The target was a DUF7668 domain-containing protein from Gammaproteobacteria.

Target sequence: MKKPTIESSQEELIAFVRDWIDLCASGEAEYAFSFLDEPLDNSRSKWSLEDFEMVRFDHFGDNQLPVITSPLTVTGVLRNDIFEYDNGSGWGVEYDLPLNGVVSDFTLLFDFLKHGEDLRVILDDCHVM

Starting antibody Fv, numbered sequentially along each chain: VH: QVQLVQSGAEVKKPGASVKVSCKASGYTFTIKIMHWVRQAPGQRLEWMGWIIIDDGGTKYSQKFQGRVTITRDTSASTAYMELSSLRSEDTAVYYCAGDDEKLGHLNLLAYWGQGTLVTVSS VL: DIQMTQSPSTLSASVGDRVTITCRASQSIGNYLAWYQQKPGKAPKLLIYDASKLQSGVPSRFSGSGSGTEFTLTISSLQPDDFATYYCQQEYTPIPTFGQGTKVEIK

All structures and effects on binding described here were computed, not measured.

## VL Asp50 to Trp

Changing VL Asp50 to Trp was predicted to impair binding. In the starting design, which remained the parent, this CDR-L2 aspartate formed a salt bridge with target Lys2. Tryptophan offered no negative charge, a plausible cause of the loss, although the mutant could not be placed reliably on the target.

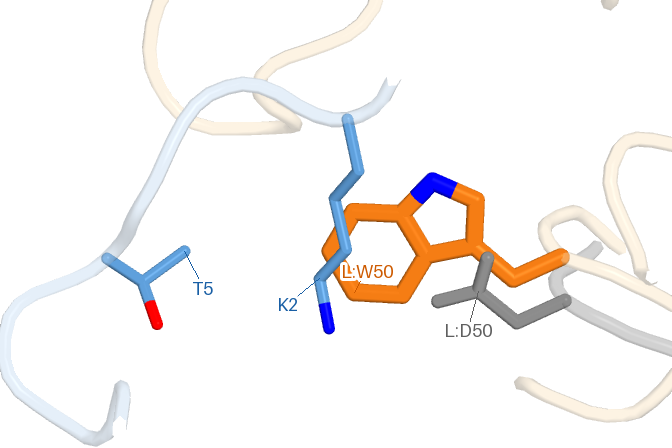
VL Asp50 to Trp, with the old side chain gray, the new one orange, and target Lys2 and Thr5 blue. Only one of the repeated predictions is pictured each time, with dashes for its possible hydrogen bonds; the discussion ignores those that don't recur across predictions.

## VH Gly57 to Lys

The VH Gly57 to Lys mutant scored below the parent. The glycine, in CDR-H2, had only grazed target Glu30. A lysine might have paired with that carboxylate, but the modelled complex was too uncertain to show where it went.

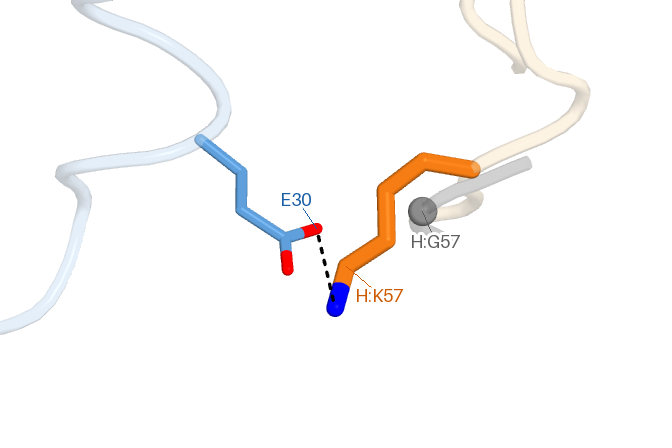
VH Gly57 to Lys, beside target Glu30.

## VH Lys32 to Arg and Gly57 to Ala

Together, VH Lys32 to Arg and VH Gly57 to Ala gave a large predicted gain, and this mutant became the parent. In CDR-H1, the lysine had formed a salt bridge with target Asp37 and a hydrogen bond to the backbone of target Ser34. Arginine kept both and extended the hydrogen bonding to the backbone of target Phe35 and Leu36, as its broad guanidinium group allows. It still lay near the like charge of target Lys3. Meanwhile, alanine packed against target Glu30, which glycine had hardly reached. Either edit, or both, could have produced the gain.

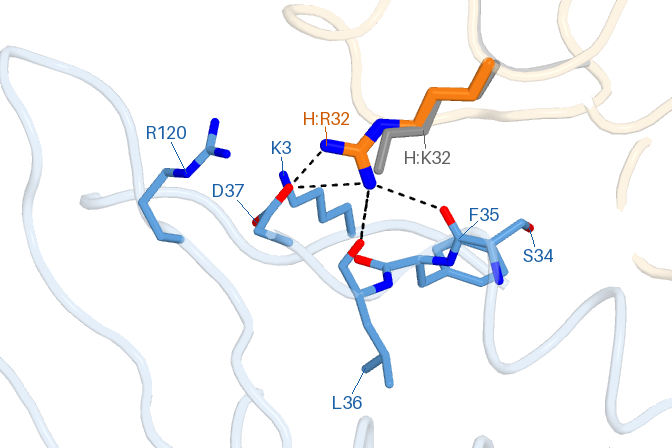
VH Lys32 to Arg, with target Lys3, Ser34, Phe35, Leu36 and Asp37.

## VH Asp55 to Thr

Predicted affinity rose with VH Asp55 to Thr, and the edit was carried forward. This CDR-H2 aspartate had no consistent contact in the parent, though it had sat near target Glu30 in the starting design. Threonine merely brushed that glutamate, so relief of charge repulsion seemed a likelier explanation than new packing.

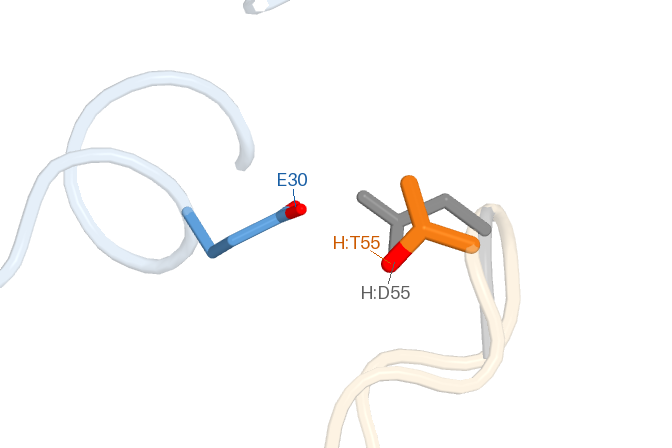
VH Asp55 to Thr, near target Glu30.

## VL Pro94 to His

VL Pro94 to His ranked far worse than the parent. The CDR-L3 proline had rested against target Glu28 and Tyr31. The larger, polar histidine may have fitted that space poorly, but no dependable structure emerged to confirm this.

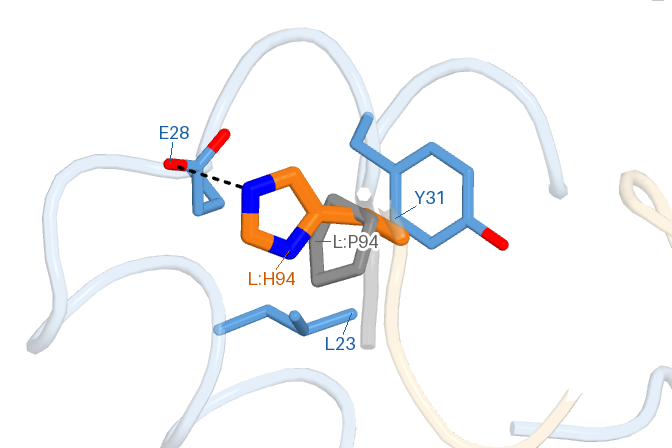
VL Pro94 to His, with target Leu23, Glu28 and Tyr31.

## VH Leu106 to Ile

A large predicted loss followed VH Leu106 to Ile. The CDR-H3 leucine had packed against target Tyr31, Ser34 and Phe35, whereas the mutant's placement was uncertain. Because these side chains share a size and differ in branching, the result suggested a requirement for shape.

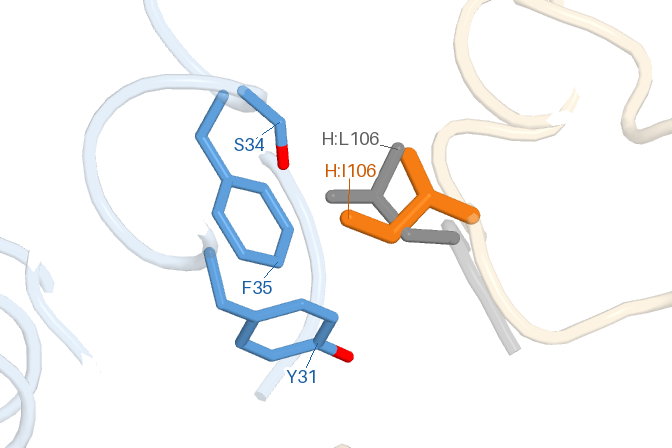
VH Leu106 to Ile, with target Tyr31, Ser34 and Phe35.

## VH Ala57 to Ile and VL Asp50 to Asn

The mutant combining VH Ala57 to Ile with VL Asp50 to Asn scored far below the parent. Isoleucine lay against target Glu30, as alanine had. Neutral asparagine, however, gave up the aspartate's salt bridge and packing with target Lys2, keeping only a glancing contact. Lost charge pairing would fit the earlier tryptophan result, but the bulkier isoleucine could also have contributed.

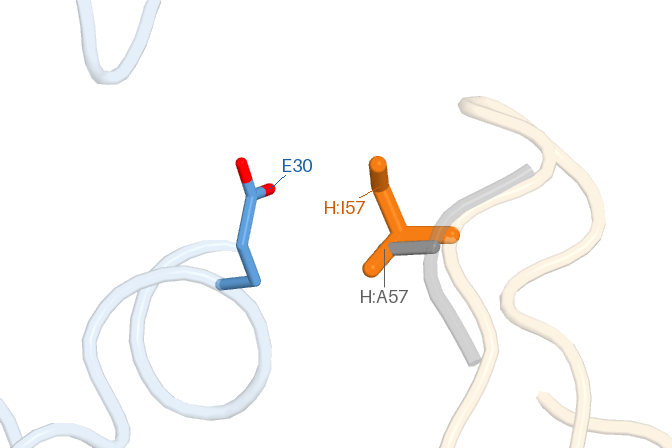
VH Ala57 to Ile, beside target Glu30.

## VL Gln55 to Ala

VL Gln55 to Ala left predicted affinity essentially unchanged, and the parent was retained. Neither side chain at this CDR-L2 position made lasting contact with the target.

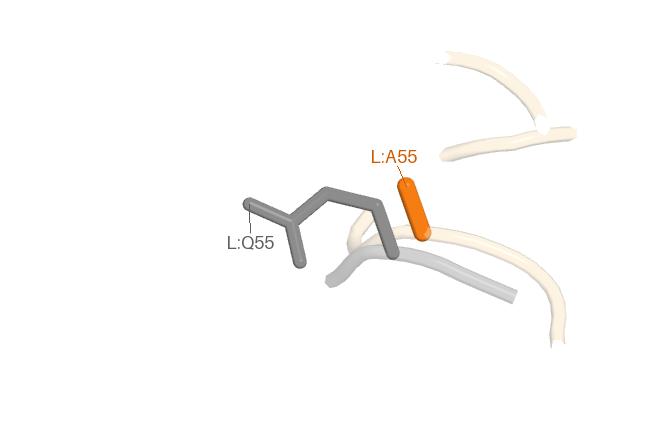
VL Gln55 to Ala, with no target residue near enough to be drawn.

## VH Glu101 to Leu

VH Glu101 to Leu was predicted to improve binding and gave the next parent. The CDR-H3 glutamate had held a negative charge close to target Asp37. Leucine removed that charge and packed against target Lys3 and Phe35, probably exchanging repulsion for useful nonpolar contact. Nearby, VH His105 gained a hydrogen bond to the backbone of target Met1, while VH Asn107 lost its packing against target Tyr31.

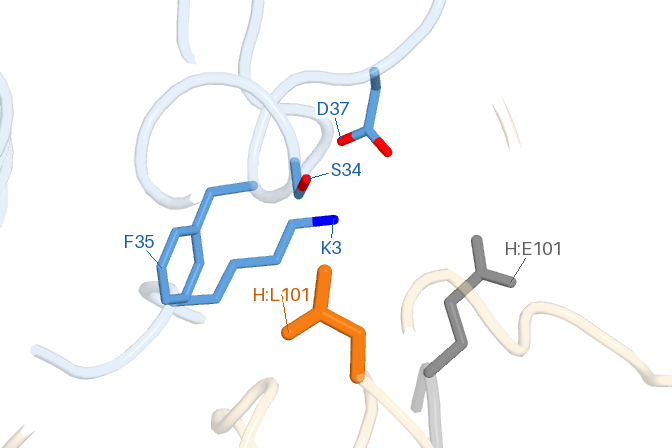
VH Glu101 to Leu, among target Lys3, Ser34, Phe35 and Asp37.

## VH Leu106 to Val

With VH Leu106 to Val, predicted affinity fell. The shorter side chain still met target Tyr31 and Phe35 but no longer packed against target Ser34, and VH Arg32 lost its hydrogen bond to the backbone of target Phe35. VH Ile33 and VH Ile52 picked up contact with the serine, apparently without making up the difference.

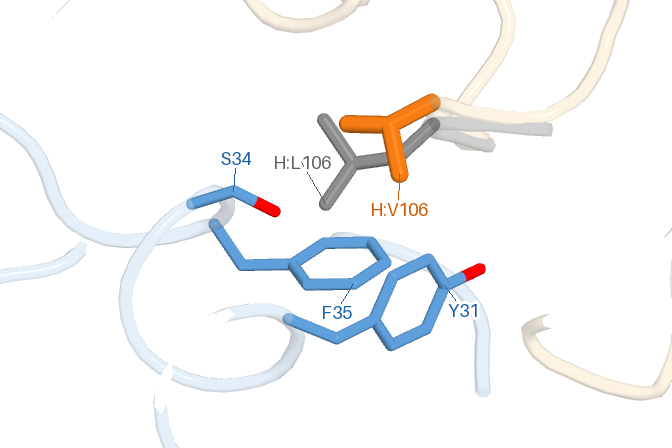
VH Leu106 to Val, with target Tyr31, Ser34 and Phe35.

## VH Leu106 to Tyr

The VH Leu106 to Tyr mutant ranked far worse. Tyrosine kept the leucine's packing partners and added a hydrogen bond to the backbone of target Ser34. VH Ile52 and VH Asn107 also gained contacts. However, VH Arg32 lost its bond to target Phe35, and VL Asp50 stopped packing against target Lys2. The large ring may have disturbed the surrounding fit, but the contacts alone did not explain so steep a decline.

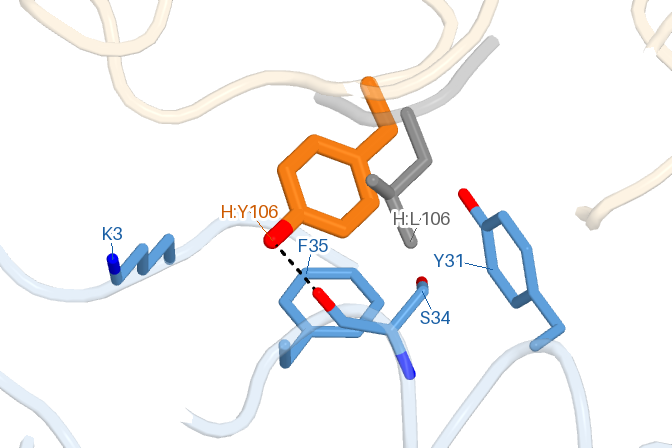
VH Leu106 to Tyr, with target Lys3, Tyr31, Ser34 and Phe35.

## VH Asn107 to Val

VH Asn107 to Val scored about level with the parent and was not kept. In CDR-H3, valine packed against target Tyr31, which asparagine had only skimmed, and VH Lys102 gained a salt bridge with target Asp118. These added contacts brought no evident predicted benefit.

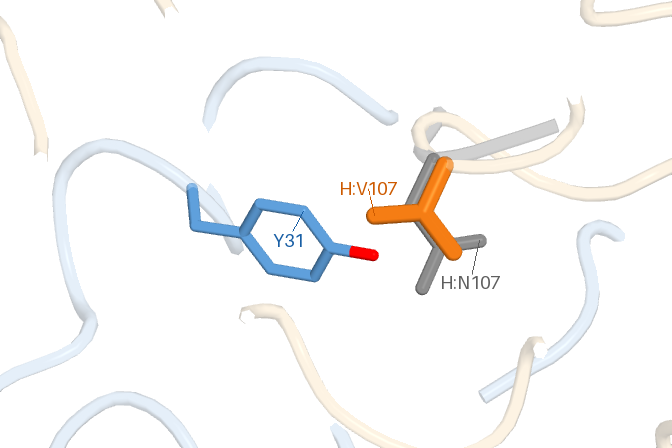
VH Asn107 to Val, beside target Tyr31.

## VH Leu106 to Gly

Predicted affinity fell sharply with VH Leu106 to Gly. Lacking a side chain, glycine made only faint contact with target Tyr31 and Phe35. The hydrogen bonds from VH Arg32 to target Leu36 and from VH His105 to target Met1 disappeared, as did the packing of VH Leu101 against target Lys3. Although VH Ile52 gained contact with target Ser34, the pattern suggested that VH Leu106 had helped to seat its neighbours.

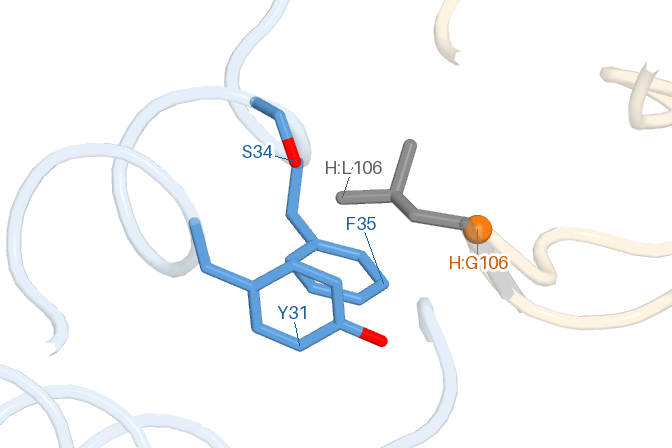
VH Leu106 to Gly, with target Tyr31, Ser34 and Phe35.

## VH Arg32 to Met

Changing VH Arg32 to Met was predicted to impair binding severely. Methionine, long but without charge or side-chain donors, lost the salt bridge with target Asp37 and the backbone hydrogen bonds, and just grazed target Ser34. VH Leu101, His105 and Leu106 also lost contacts, while VH Ile52 and Asn107 gained some. The arginine's polar head thus appeared to anchor this region.

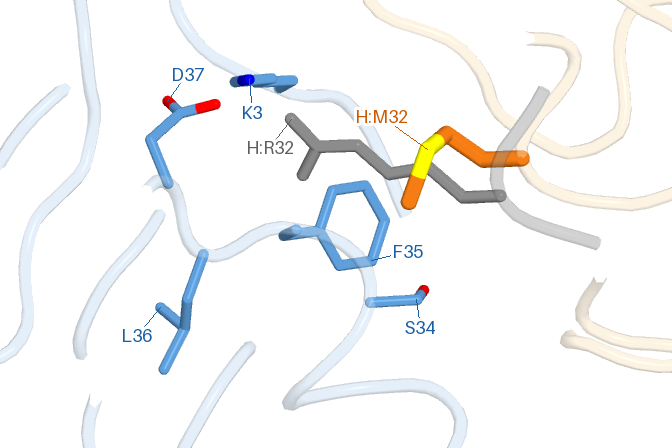
VH Arg32 to Met, with target Lys3, Ser34, Phe35, Leu36 and Asp37.

## VH Leu106 to Pro

VH Leu106 to Pro brought a large predicted loss. Like valine, proline packed against target Tyr31 and Phe35 but not Ser34, and VH Arg32 lost its bond to target Phe35. VH Asn107 regained packing against target Tyr31. Proline's constraint on the loop backbone may explain why it fared worse than valine.

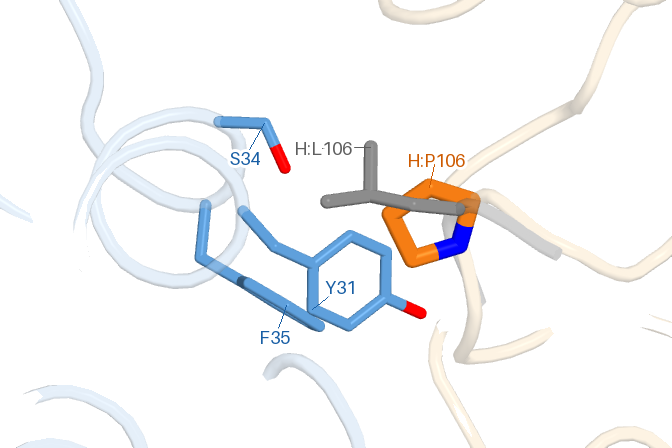
VH Leu106 to Pro, with target Tyr31, Ser34 and Phe35.

## VH Trp50 to Tyr and Ile52 to Ala

The pairing of VH Trp50 to Tyr with VH Ile52 to Ala scored far below the parent. In CDR-H2, the tryptophan had lain against target Tyr31 and the isoleucine against target Glu30. Smaller side chains probably offered less packing surface, but the mutant's binding geometry was unresolved, and the effects of the edits could not be separated.

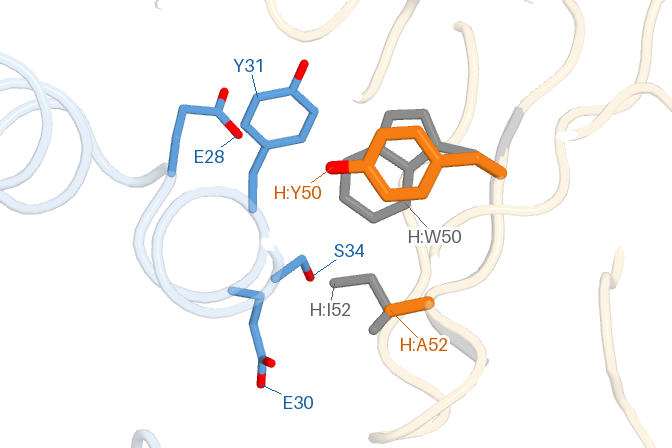
VH Trp50 to Tyr and VH Ile52 to Ala, laid onto the parent's pose, with target Glu28, Glu30, Tyr31 and Ser34.

## The resulting design

The best design carried VH Lys32 to Arg, Asp55 to Thr, Gly57 to Ala and Glu101 to Leu, with VL unchanged. It ranked far better than the start, and its interface was modelled with confidence.

Final sequence: VH: QVQLVQSGAEVKKPGASVKVSCKASGYTFTIRIMHWVRQAPGQRLEWMGWIIIDTGATKYSQKFQGRVTITRDTSASTAYMELSSLRSEDTAVYYCAGDDLKLGHLNLLAYWGQGTLVTVSS VL: DIQMTQSPSTLSASVGDRVTITCRASQSIGNYLAWYQQKPGKAPKLLIYDASKLQSGVPSRFSGSGSGTEFTLTISSLQPDDFATYYCQQEYTPIPTFGQGTKVEIK

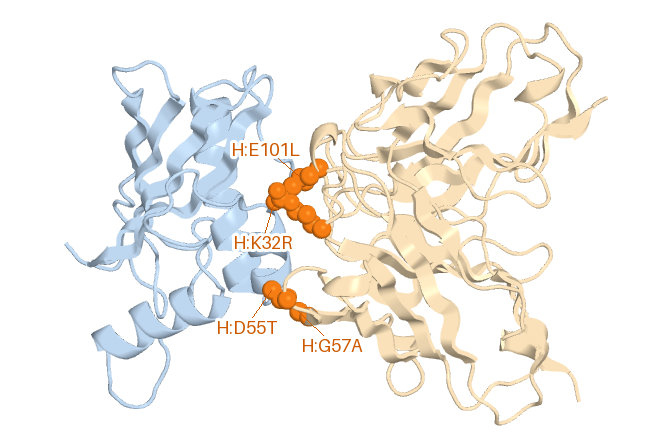
The final complex, with the target pale blue, the binder pale orange and the side chains that differ from the start as orange spheres.

## What the predictions favored

The predictions favored a binder that gripped the target from Tyr31 to Asp37 with both polar and nonpolar groups. Arginine at VH 32 supplied a positive charge for target Asp37 and donors for the adjacent backbone. Leucine at VH 106 fitted target Tyr31, Ser34 and Phe35 better than any smaller, larger or differently branched replacement tried. Near target Asp37 and Glu30, uncharged residues were preferred to acids: leucine at VH 101 and threonine at VH 55.

With less certainty, the predictions also favored an acid at VL 50 for target Lys2, proline at VL 94, a small residue at VH 57, and the bulky pair of VH Trp50 and Ile52. The changes to avoid were removing the charge at VH 32 or VL 50, placing acids beside the target's carboxylates, and reshaping VH Leu106, even where a replacement added contacts.